Antibody variants against a bacterial MIP18 family-like protein

The target was a bacterial MIP18 family-like domain-containing protein.

Target sequence: MNTPKKKIQEIKNQLKQVLDPELKVNIVDLGLVYNIAYDLAQRKVHIQMTLTTIGCPLGPMIEKEVKEKLKDIEGIKEIEVELVWEPAWNQNMITEEGKQQLKFGW

Starting antibody Fv, numbered sequentially along each chain: VH: EVQLVESGGGLVQPGGSLRLSCAASGFTDNDYVITWVRQAPGKGLEWIGYIRYDLGTKYYASWAKSRSTISRDTSKNTVYLQMGSLRAEDMAVYYCARSSGNSPLPFDAWGQGTTVTVSS VL: AIRMTQSPSSFSASTGDRVTITCQASESILDTLSWYQQKPGKAPKLLIYYTDKLASGVPSRFSGSGSGTDFTLTISSLQPEDFATYYCAQLILGQDFYWVFGGGTKVEIK

Here is the predicted structure of the unmutated complex.
Amino acid sequence: MNTPKKKIQEIKNQLKQVLDPELKVNIVDLGLVYNIAYDLAQRKVHIQMTLTTIGCPLGPMIEKEVKEKLKDIEGIKEIEVELVWEPAWNQNMITEEGKQQLKFGW
Amino acid sequence: EVQLVESGGGLVQPGGSLRLSCAASGFTDNDYVITWVRQAPGKGLEWIGYIRYDLGTKYYASWAKSRSTISRDTSKNTVYLQMGSLRAEDMAVYYCARSSGNSPLPFDAWGQGTTVTVSS
Amino acid sequence: AIRMTQSPSSFSASTGDRVTITCQASESILDTLSWYQQKPGKAPKLLIYYTDKLASGVPSRFSGSGSGTDFTLTISSLQPEDFATYYCAQLILGQDFYWVFGGGTKVEIK
Repeated sequence: MNTPKKKIQEIKNQLKQVLDPELKVNIVDLGLVYNIAYDLAQRKVHIQMTLTTIGCPLGPMIEKEVKEKLKDIEGIKEIEVELVWEPAWNQNMITEEGKQQLKFGW
Repeated sequence: EVQLVESGGGLVQPGGSLRLSCAASGFTDNDYVITWVRQAPGKGLEWIGYIRYDLGTKYYASWAKSRSTISRDTSKNTVYLQMGSLRAEDMAVYYCARSSGNSPLPFDAWGQGTTVTVSS
Repeated sequence: AIRMTQSPSSFSASTGDRVTITCQASESILDTLSWYQQKPGKAPKLLIYYTDKLASGVPSRFSGSGSGTDFTLTISSLQPEDFATYYCAQLILGQDFYWVFGGGTKVEIK
């Protein structure tokens, strides 16, 4: 049973394998993923997310890695990644898990 | 053992520029950050900016952005600070410092500093 | 921008004294603040990282604590080699990353 809610959770779990290359913490636990939408009829995922740095030249590379992590999920035909800058990201968006992961590299 | 050696200090004229080097050795990989910090005589530590050595991403203090460039030469394990439009308040000891691993990183190794004197 | 206020700016103390130095952020910050010791003519040296972790080789008389906006460095029994200036520092994360240093606390011999 692949309800939209279950599919969104599966997508979110896969996005936890995408690391921000500056902070070495996954983009979900950094709070960079603002919205995940799944259209069951079109089998389309729409990821609304931001980056920690405006104008980061790594934006296309991160978008590519997001698409790579999601491409093998059953029931997904199309993946759209939308970069947004509002609201501006800040450290209060980091999850408690993300805060602990920031310390593990030491 | 990690070592950092700054160089390129000396006497400069107002309105002139500086180009400092931070030569790094004893590193096992490129996963580190080099930070430039300065200290005016009798004053505290002031952050200038940093570069993530593996990615080349850079961040600057707001006061430094318009006149500073941090760069790297991966073939020489060296980071550079260029700063233009120098004034008396830029007279300081300039340090480079290393952070290894993930952010937010402590400065776990420091160079001995290089002194920049701005003539009046 | 987040500011760090370090207090006191200086004070005199005797060997054996318990010393407390505070660092206050203008807004809540991550639990990753670091403390540095600097002696005249020398580069700073890392003492404490991530608020309360001792750096390698640092004596156990040094300790750190705090959260939110208020952070403390404590020296339980001041030794002759501890007369120095102490700085706190924190990386602030956002659309631009930046480091903030406290203004320093000079510990002088009485």

None of these antibodies was made or tested, so every structure and binding effect is a prediction.

The predicted effect of heavy R52G and S103N with light L91T was severely detrimental. Heavy Arg52, in CDR-H2, had hydrogen-bonded to the backbone of target Glu22, while the other two residues only grazed the target. The variant had no reliable pose. Losing the arginine was a plausible cause, and the starting design remained the template.

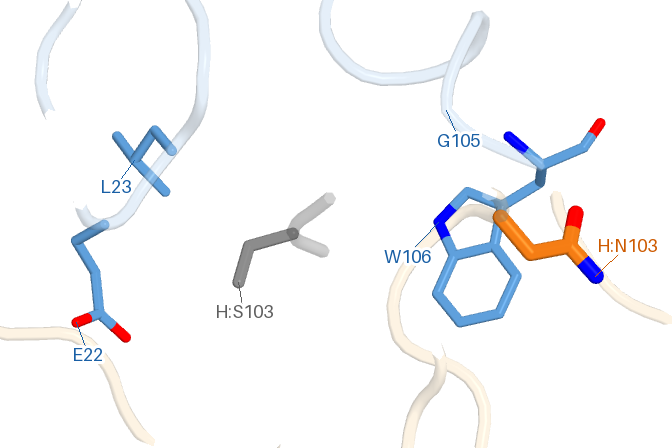
Heavy S103N overlaid on the earlier pose near target Glu22, Leu23 and Trp106, with the old side chain gray, the new one orange and target residues blue. Dashes in these pictures mark polar contacts in a single prediction; some don't hold up in repeat predictions, and the text doesn't count them.

Swapped into the template, heavy Y59H and light F97W boosted predicted binding. In CDR-H2, heavy His59 traded packing on target Thr53 for a hydrogen bond to target Glu22. In CDR-L3, light Trp97 kept the phenylalanine's contacts with target Leu23 and Thr52, and its larger ring also reached Glu22 and Thr53. Either gain may have helped, and this pair was carried forward.

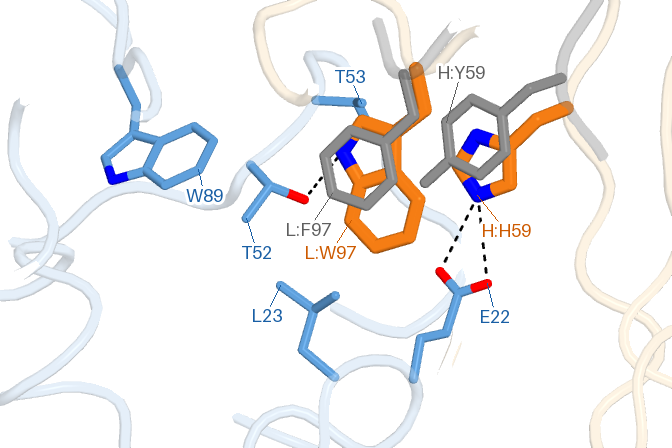
Light F97W and heavy Y59H with target Glu22, Leu23, Thr52 and Thr53.

With heavy L55Y, G101S and S103H, the modelled complex seemed more loosely bound. Heavy Tyr55 reached beyond target Pro21 to Leu58 and Met61. In CDR-H3, however, heavy His103 kept only one of serine's hydrogen bonds to target Glu22, and heavy His59 and Asn102 lost hydrogen bonds too. The extra packing apparently could not compensate.

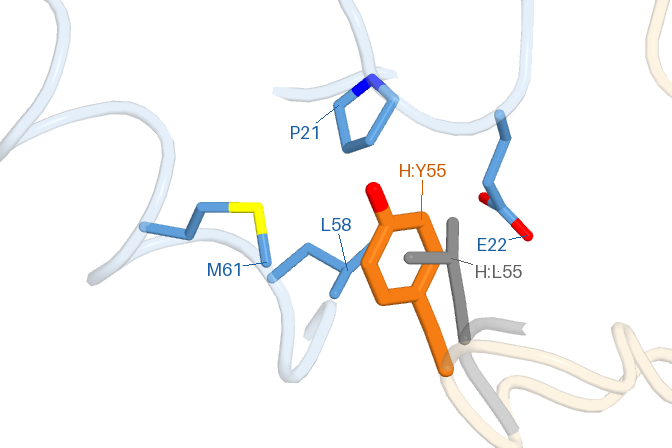
Heavy L55Y with target Pro21, Glu22, Leu58 and Met61.

When it came to heavy T57N with light T32S and D96G, predicted binding got much worse. Heavy Thr57 had hydrogen-bonded to target Glu22 and rested against target Leu58, whereas the two light residues made little contact. No convincing pose emerged, so either a lost threonine contact or altered loop shapes could have been responsible.

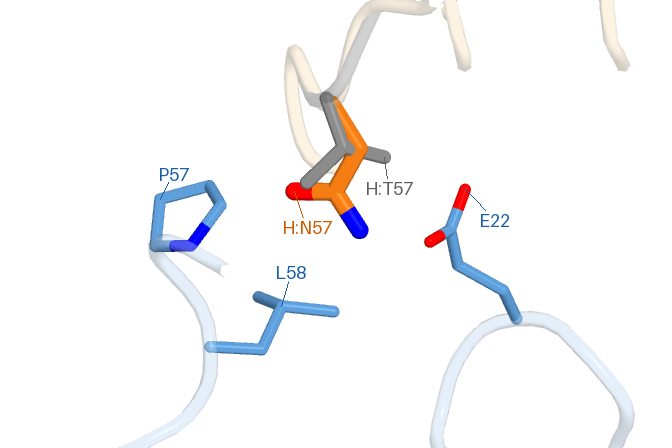
Heavy T57N overlaid on the earlier pose, with target Glu22, Pro57 and Leu58.

Once heavy S103G and light S28R and L93R were introduced, the computed verdict was major impairment. Light Leu93, in CDR-L3, had nestled against target Leu23 and Trp89, and a charged arginine probably suited that greasy patch poorly. Heavy Ser103 had also bonded to target Glu22, and without a dependable pose the blame could not be divided.

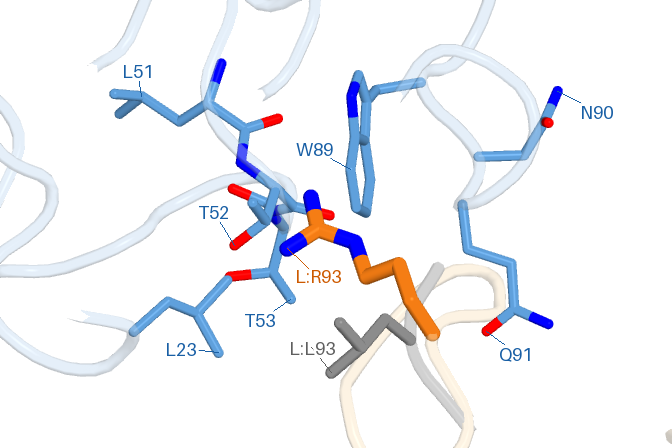
Light L93R overlaid on the earlier pose, with target Leu23, Trp89 and Gln91.

The predicted effect of heavy V33A, H59Y and N102G was roughly neutral. Heavy Gly102 gave up asparagine's hydrogen bonds to the backbones of target Leu23 and Leu102. Heavy Tyr59 still bonded to target Glu22 and added packing there and on Thr53, while heavy position 33 stayed clear of the target. Gains and losses may have cancelled, and the template was unchanged.

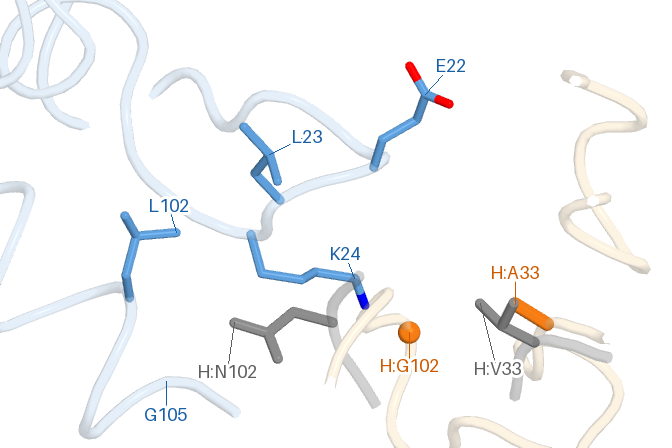
Heavy N102G and V33A with target Glu22, Leu23, Lys24 and Leu102.

Placed in the template, heavy S103I with light I29S and Y49S sharply impaired predicted binding. Heavy Ser103 had sat against the backbone of target Glu22, perhaps too snugly for a branched isoleucine. Light Tyr49, a framework residue, had lain against target Trp106, a contact that serine could hardly replace. The variant could not be placed with confidence.

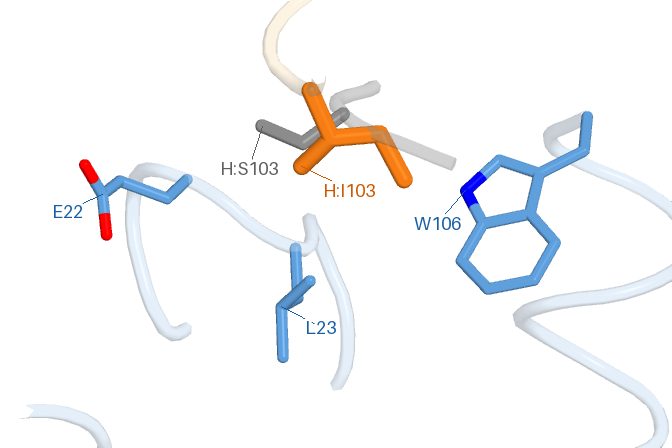
Heavy S103I with target Glu22, Leu23 and Trp106.

With heavy N30R and N102G and light L93M, the modelled complex seemed more tightly bound, and this became the template. Light Met93 preserved the contacts with target Leu23 and Trp89, and added packing and a backbone-to-backbone hydrogen bond at target Gln91. Heavy Gly102 again shed hydrogen bonds, and heavy Arg30 made no lasting contact. At target Glu22, heavy Tyr50 gained a bond as heavy Thr57 lost one. The flexible methionine looked the likeliest contributor, though it was not tested alone.

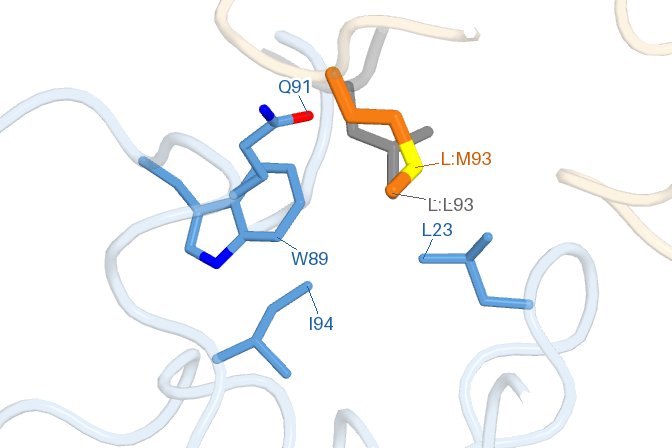
Light L93M with target Leu23, Trp89, Gln91 and Ile94.

As for heavy R52K and P104M with light M93H, predicted binding got far worse. Heavy Lys52 made the same contacts as arginine, and heavy Met104 gained packing on target Leu102. Light His93, however, bonded to the backbone of target Thr52 and no longer packed against Leu23 or Gln91. A rigid, polar ring probably filled this site less well than methionine.

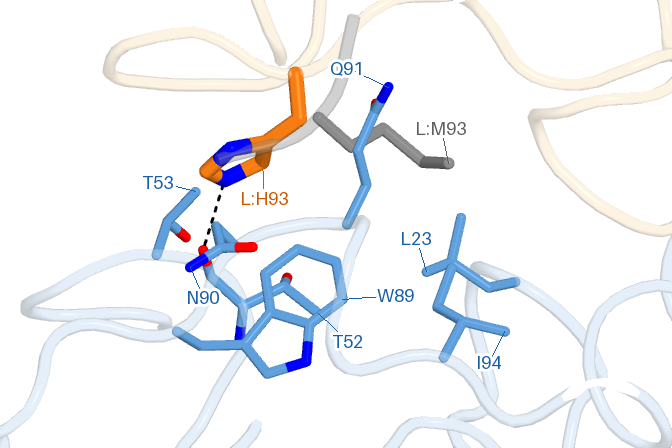
Light M93H with target Leu23, Thr52, Trp89 and Gln91.

When light D31W, I92H and M93L were introduced, the computed verdict was severe impairment. Light Asp31, in CDR-L1, had formed a salt bridge with target Lys103, which neutral tryptophan could not do. The other mutations altered CDR-L3 beside target Gln91. No trustworthy pose remained to separate these effects.

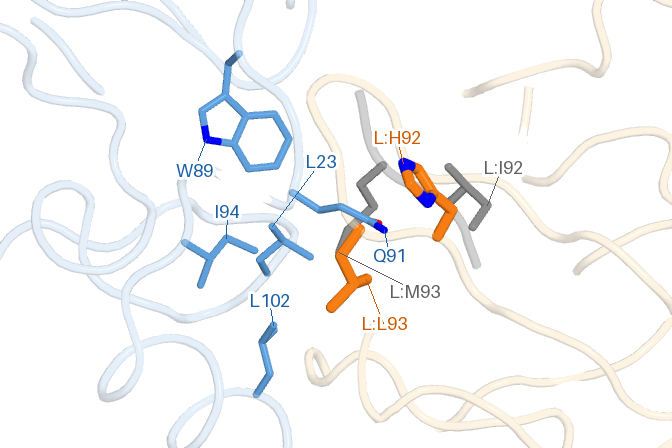
Light M93L and I92H overlaid on the earlier pose, with target Leu23, Trp89 and Gln91.

The predicted effect of light Y50T and K53Q, both in CDR-L2, was about neutral. Light Thr50 still touched target Lys103 but lost tyrosine's hydrogen bond to the backbone of target Leu102, and light Gln53 let go of target Phe104. Those contacts appeared dispensable here, but the template was retained.

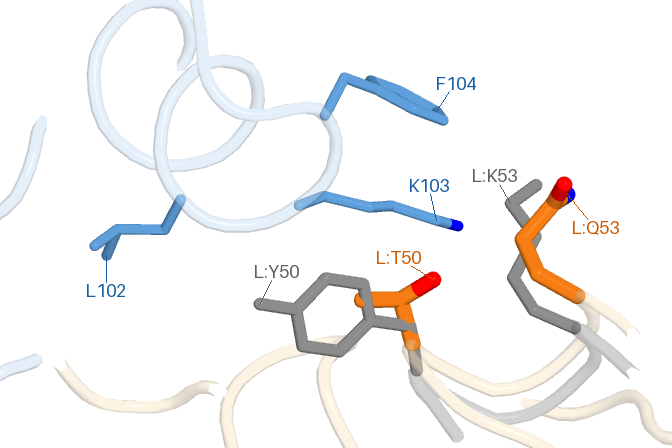
Light Y50T and K53Q with target Leu102, Lys103 and Phe104.

Swapped into the template, heavy D54G, K58I and S103G boosted predicted binding, and all were carried forward. None of these positions made substantial contact before or after. Nearby, heavy Arg52 gained a salt bridge to target Glu22 and heavy Thr57 regained its hydrogen bond there, while heavy His59 lost its own. The benefit was probably indirect, perhaps from glycines letting the loops settle around the glutamate. It also suggested that S103G was not the main problem in the earlier variant with light L93R.

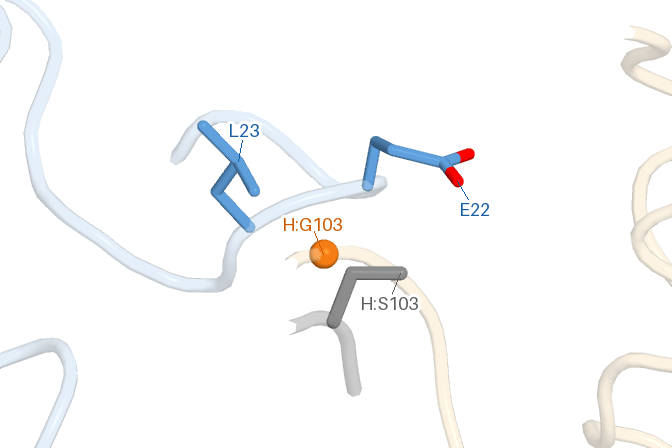
Heavy S103G with target Glu22 and Leu23.

With light L30S, D31G and Y50F, the modelled complex seemed far more loosely bound. All three positions lost touch with the target, giving up packing on its Gln91 and Lys99, the salt bridge to Lys103 and the hydrogen bond to Leu102. The pose shifted, and heavy Asp31 lost its salt bridge to target Lys24. These light residues apparently helped to orient the whole antibody.

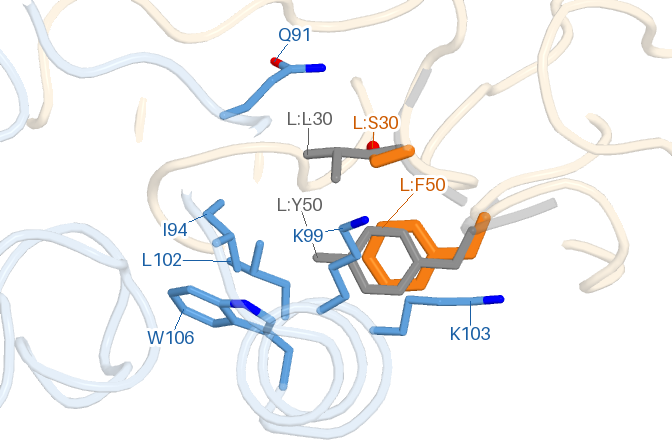
Light Y50F and L30S with target Gln91, Lys99, Leu102 and Lys103.

When it came to light Y50F, L91A and I92F, predicted binding got worse. Light Phe50 packed against target Lys103 and Trp106 but lacked the hydroxyl to bond with Leu102, and light Phe92 gained contact with target Gln91. Since light Thr50 had managed without that bond, the accompanying loss of the salt bridge from heavy Arg52 to target Glu22 may have mattered more.

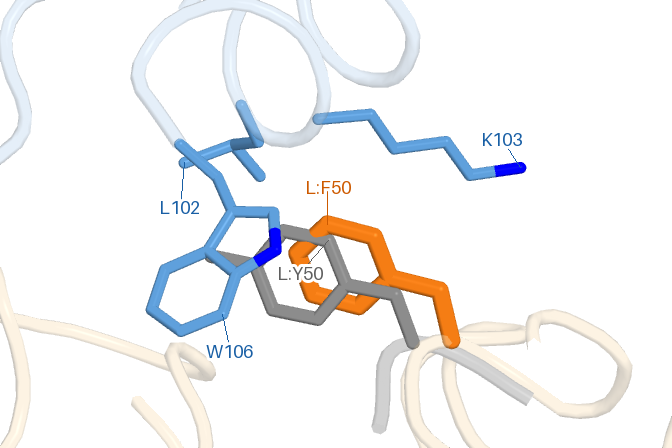
Light Y50F with target Leu102, Lys103 and Trp106.

Once heavy G102P and P104S and light D31G were introduced, the computed verdict was major impairment. The antibody adopted a different pose, with heavy Pro102 against target Trp85 and heavy Ser104 against target Thr53 and Cys56. Moving a proline probably reshaped CDR-H3, while light Gly31 again forfeited the salt bridge to target Lys103.

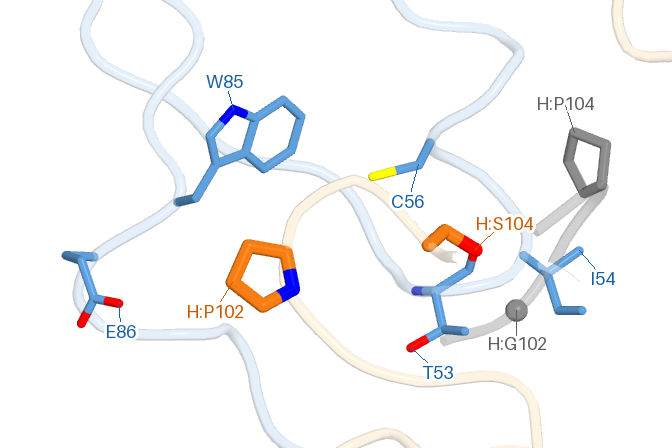
Heavy P104S and G102P, with the old binder overlaid on the new pose near target Thr53, Cys56 and Trp85.

The predicted effect of heavy R52K and L55A with light G94V was detrimental. Heavy Lys52 bonded to the backbone of target Pro21 but lacked arginine's salt bridge to Glu22, so positive charge alone seemed insufficient. Heavy Ala55 no longer reached target Pro21, and heavy Thr57 lost its hydrogen bond. New packing of light Val94 on target Asn90 apparently could not offset this.

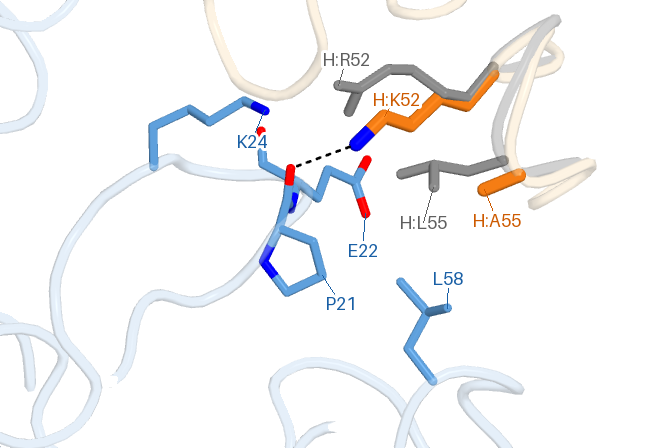
Heavy R52K and L55A with target Pro21, Glu22 and Lys24.

Placed in the template, heavy H59Y and G102S with light M93L impaired predicted binding. Heavy Tyr59 gained a hydrogen bond to target Glu22, and heavy Ser102 leaned on target Leu23 and Lys24. However, the salt bridge from heavy Asp31 to that lysine disappeared, and light Leu93 lost methionine's extra hold on target Gln91. These losses probably outweighed the gains.

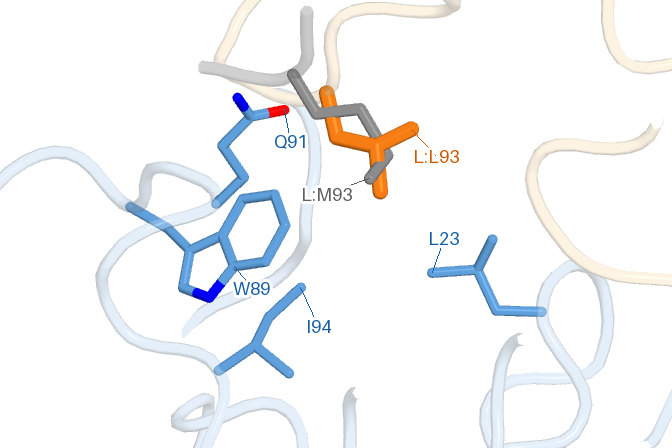
Light M93L with target Leu23, Trp89, Gln91 and Ile94.

With heavy G102S and light K53N and M93L, the modelled complex seemed more loosely bound. Light Leu93 again held target Gln91 less closely, and light Asn53 made no lasting contact. Heavy Ser102 bonded to the backbone of target Leu23, but heavy Tyr50 lost its hydrogen bond and heavy Arg52 its salt bridge to target Glu22. Both variants combining heavy Ser102 with light Leu93 thus fell short, without showing which was responsible.

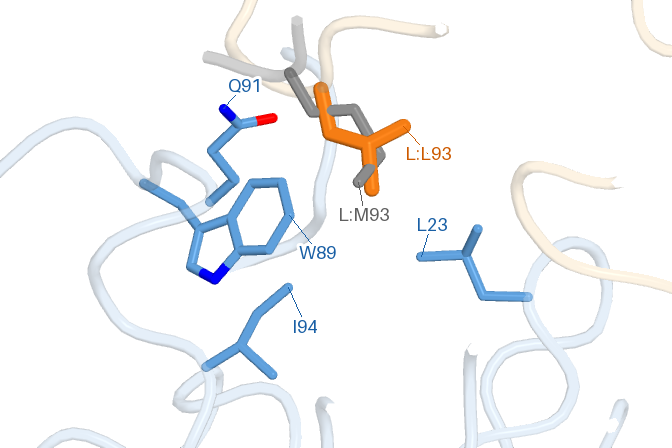
Light M93L beside target Leu23, Trp89, Gln91 and Ile94.

The best design carried heavy N30R, D54G, K58I, Y59H, N102G and S103G with light L93M and F97W. It had a confidently modelled interface and was predicted to bind far better than the starting antibody.

Final sequence: VH: EVQLVESGGGLVQPGGSLRLSCAASGFTDRDYVITWVRQAPGKGLEWIGYIRYGLGTIHYASWAKSRSTISRDTSKNTVYLQMGSLRAEDMAVYYCARSSGGGPLPFDAWGQGTTVTVSS VL: AIRMTQSPSSFSASTGDRVTITCQASESILDTLSWYQQKPGKAPKLLIYYTDKLASGVPSRFSGSGSGTDFTLTISSLQPEDFATYYCAQLIMGQDWYWVFGGGTKVEIK

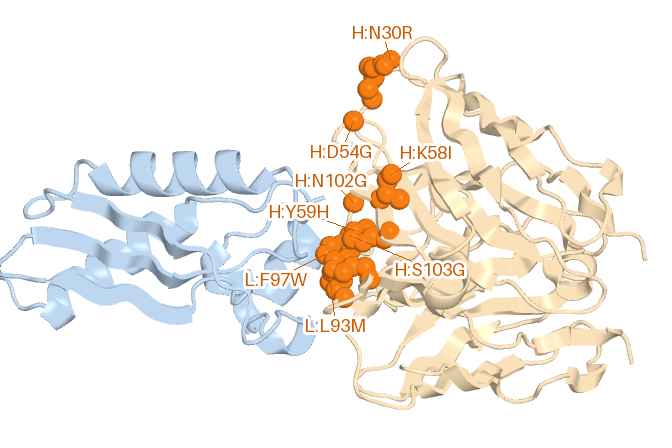
The whole final complex, with the target pale blue, the binder pale orange and side chains that differ from the start as orange spheres.

Taken together, the predictions favored surrounding target Glu22 with an arginine at heavy 52 and hydroxyl groups at heavy 50 and 57, with heavy Leu55 against the neighboring Pro21. They favored aspartates at heavy 31 and light 31, paired with target Lys24 and Lys103. Around target Leu23 and Trp89, they preferred a flexible hydrophobic methionine at light 93 that also engaged Gln91, with a large aromatic at light 97 spanning target Leu23, Thr52 and Thr53. Leucines at light 30 and heavy 105 covered target Gln91 and Lys99, and Trp106, respectively, while glycines suited heavy 102 and 103.

Because mutations came in groups, the warnings remained inferences. The predictions argued against replacing heavy Arg52 or light Asp31, putting charged or polar residues at light 93, adding bulk at heavy 103, or moving prolines within CDR-H3. Extra contacts tended not to pay when they came with a loss of bonds to target Glu22.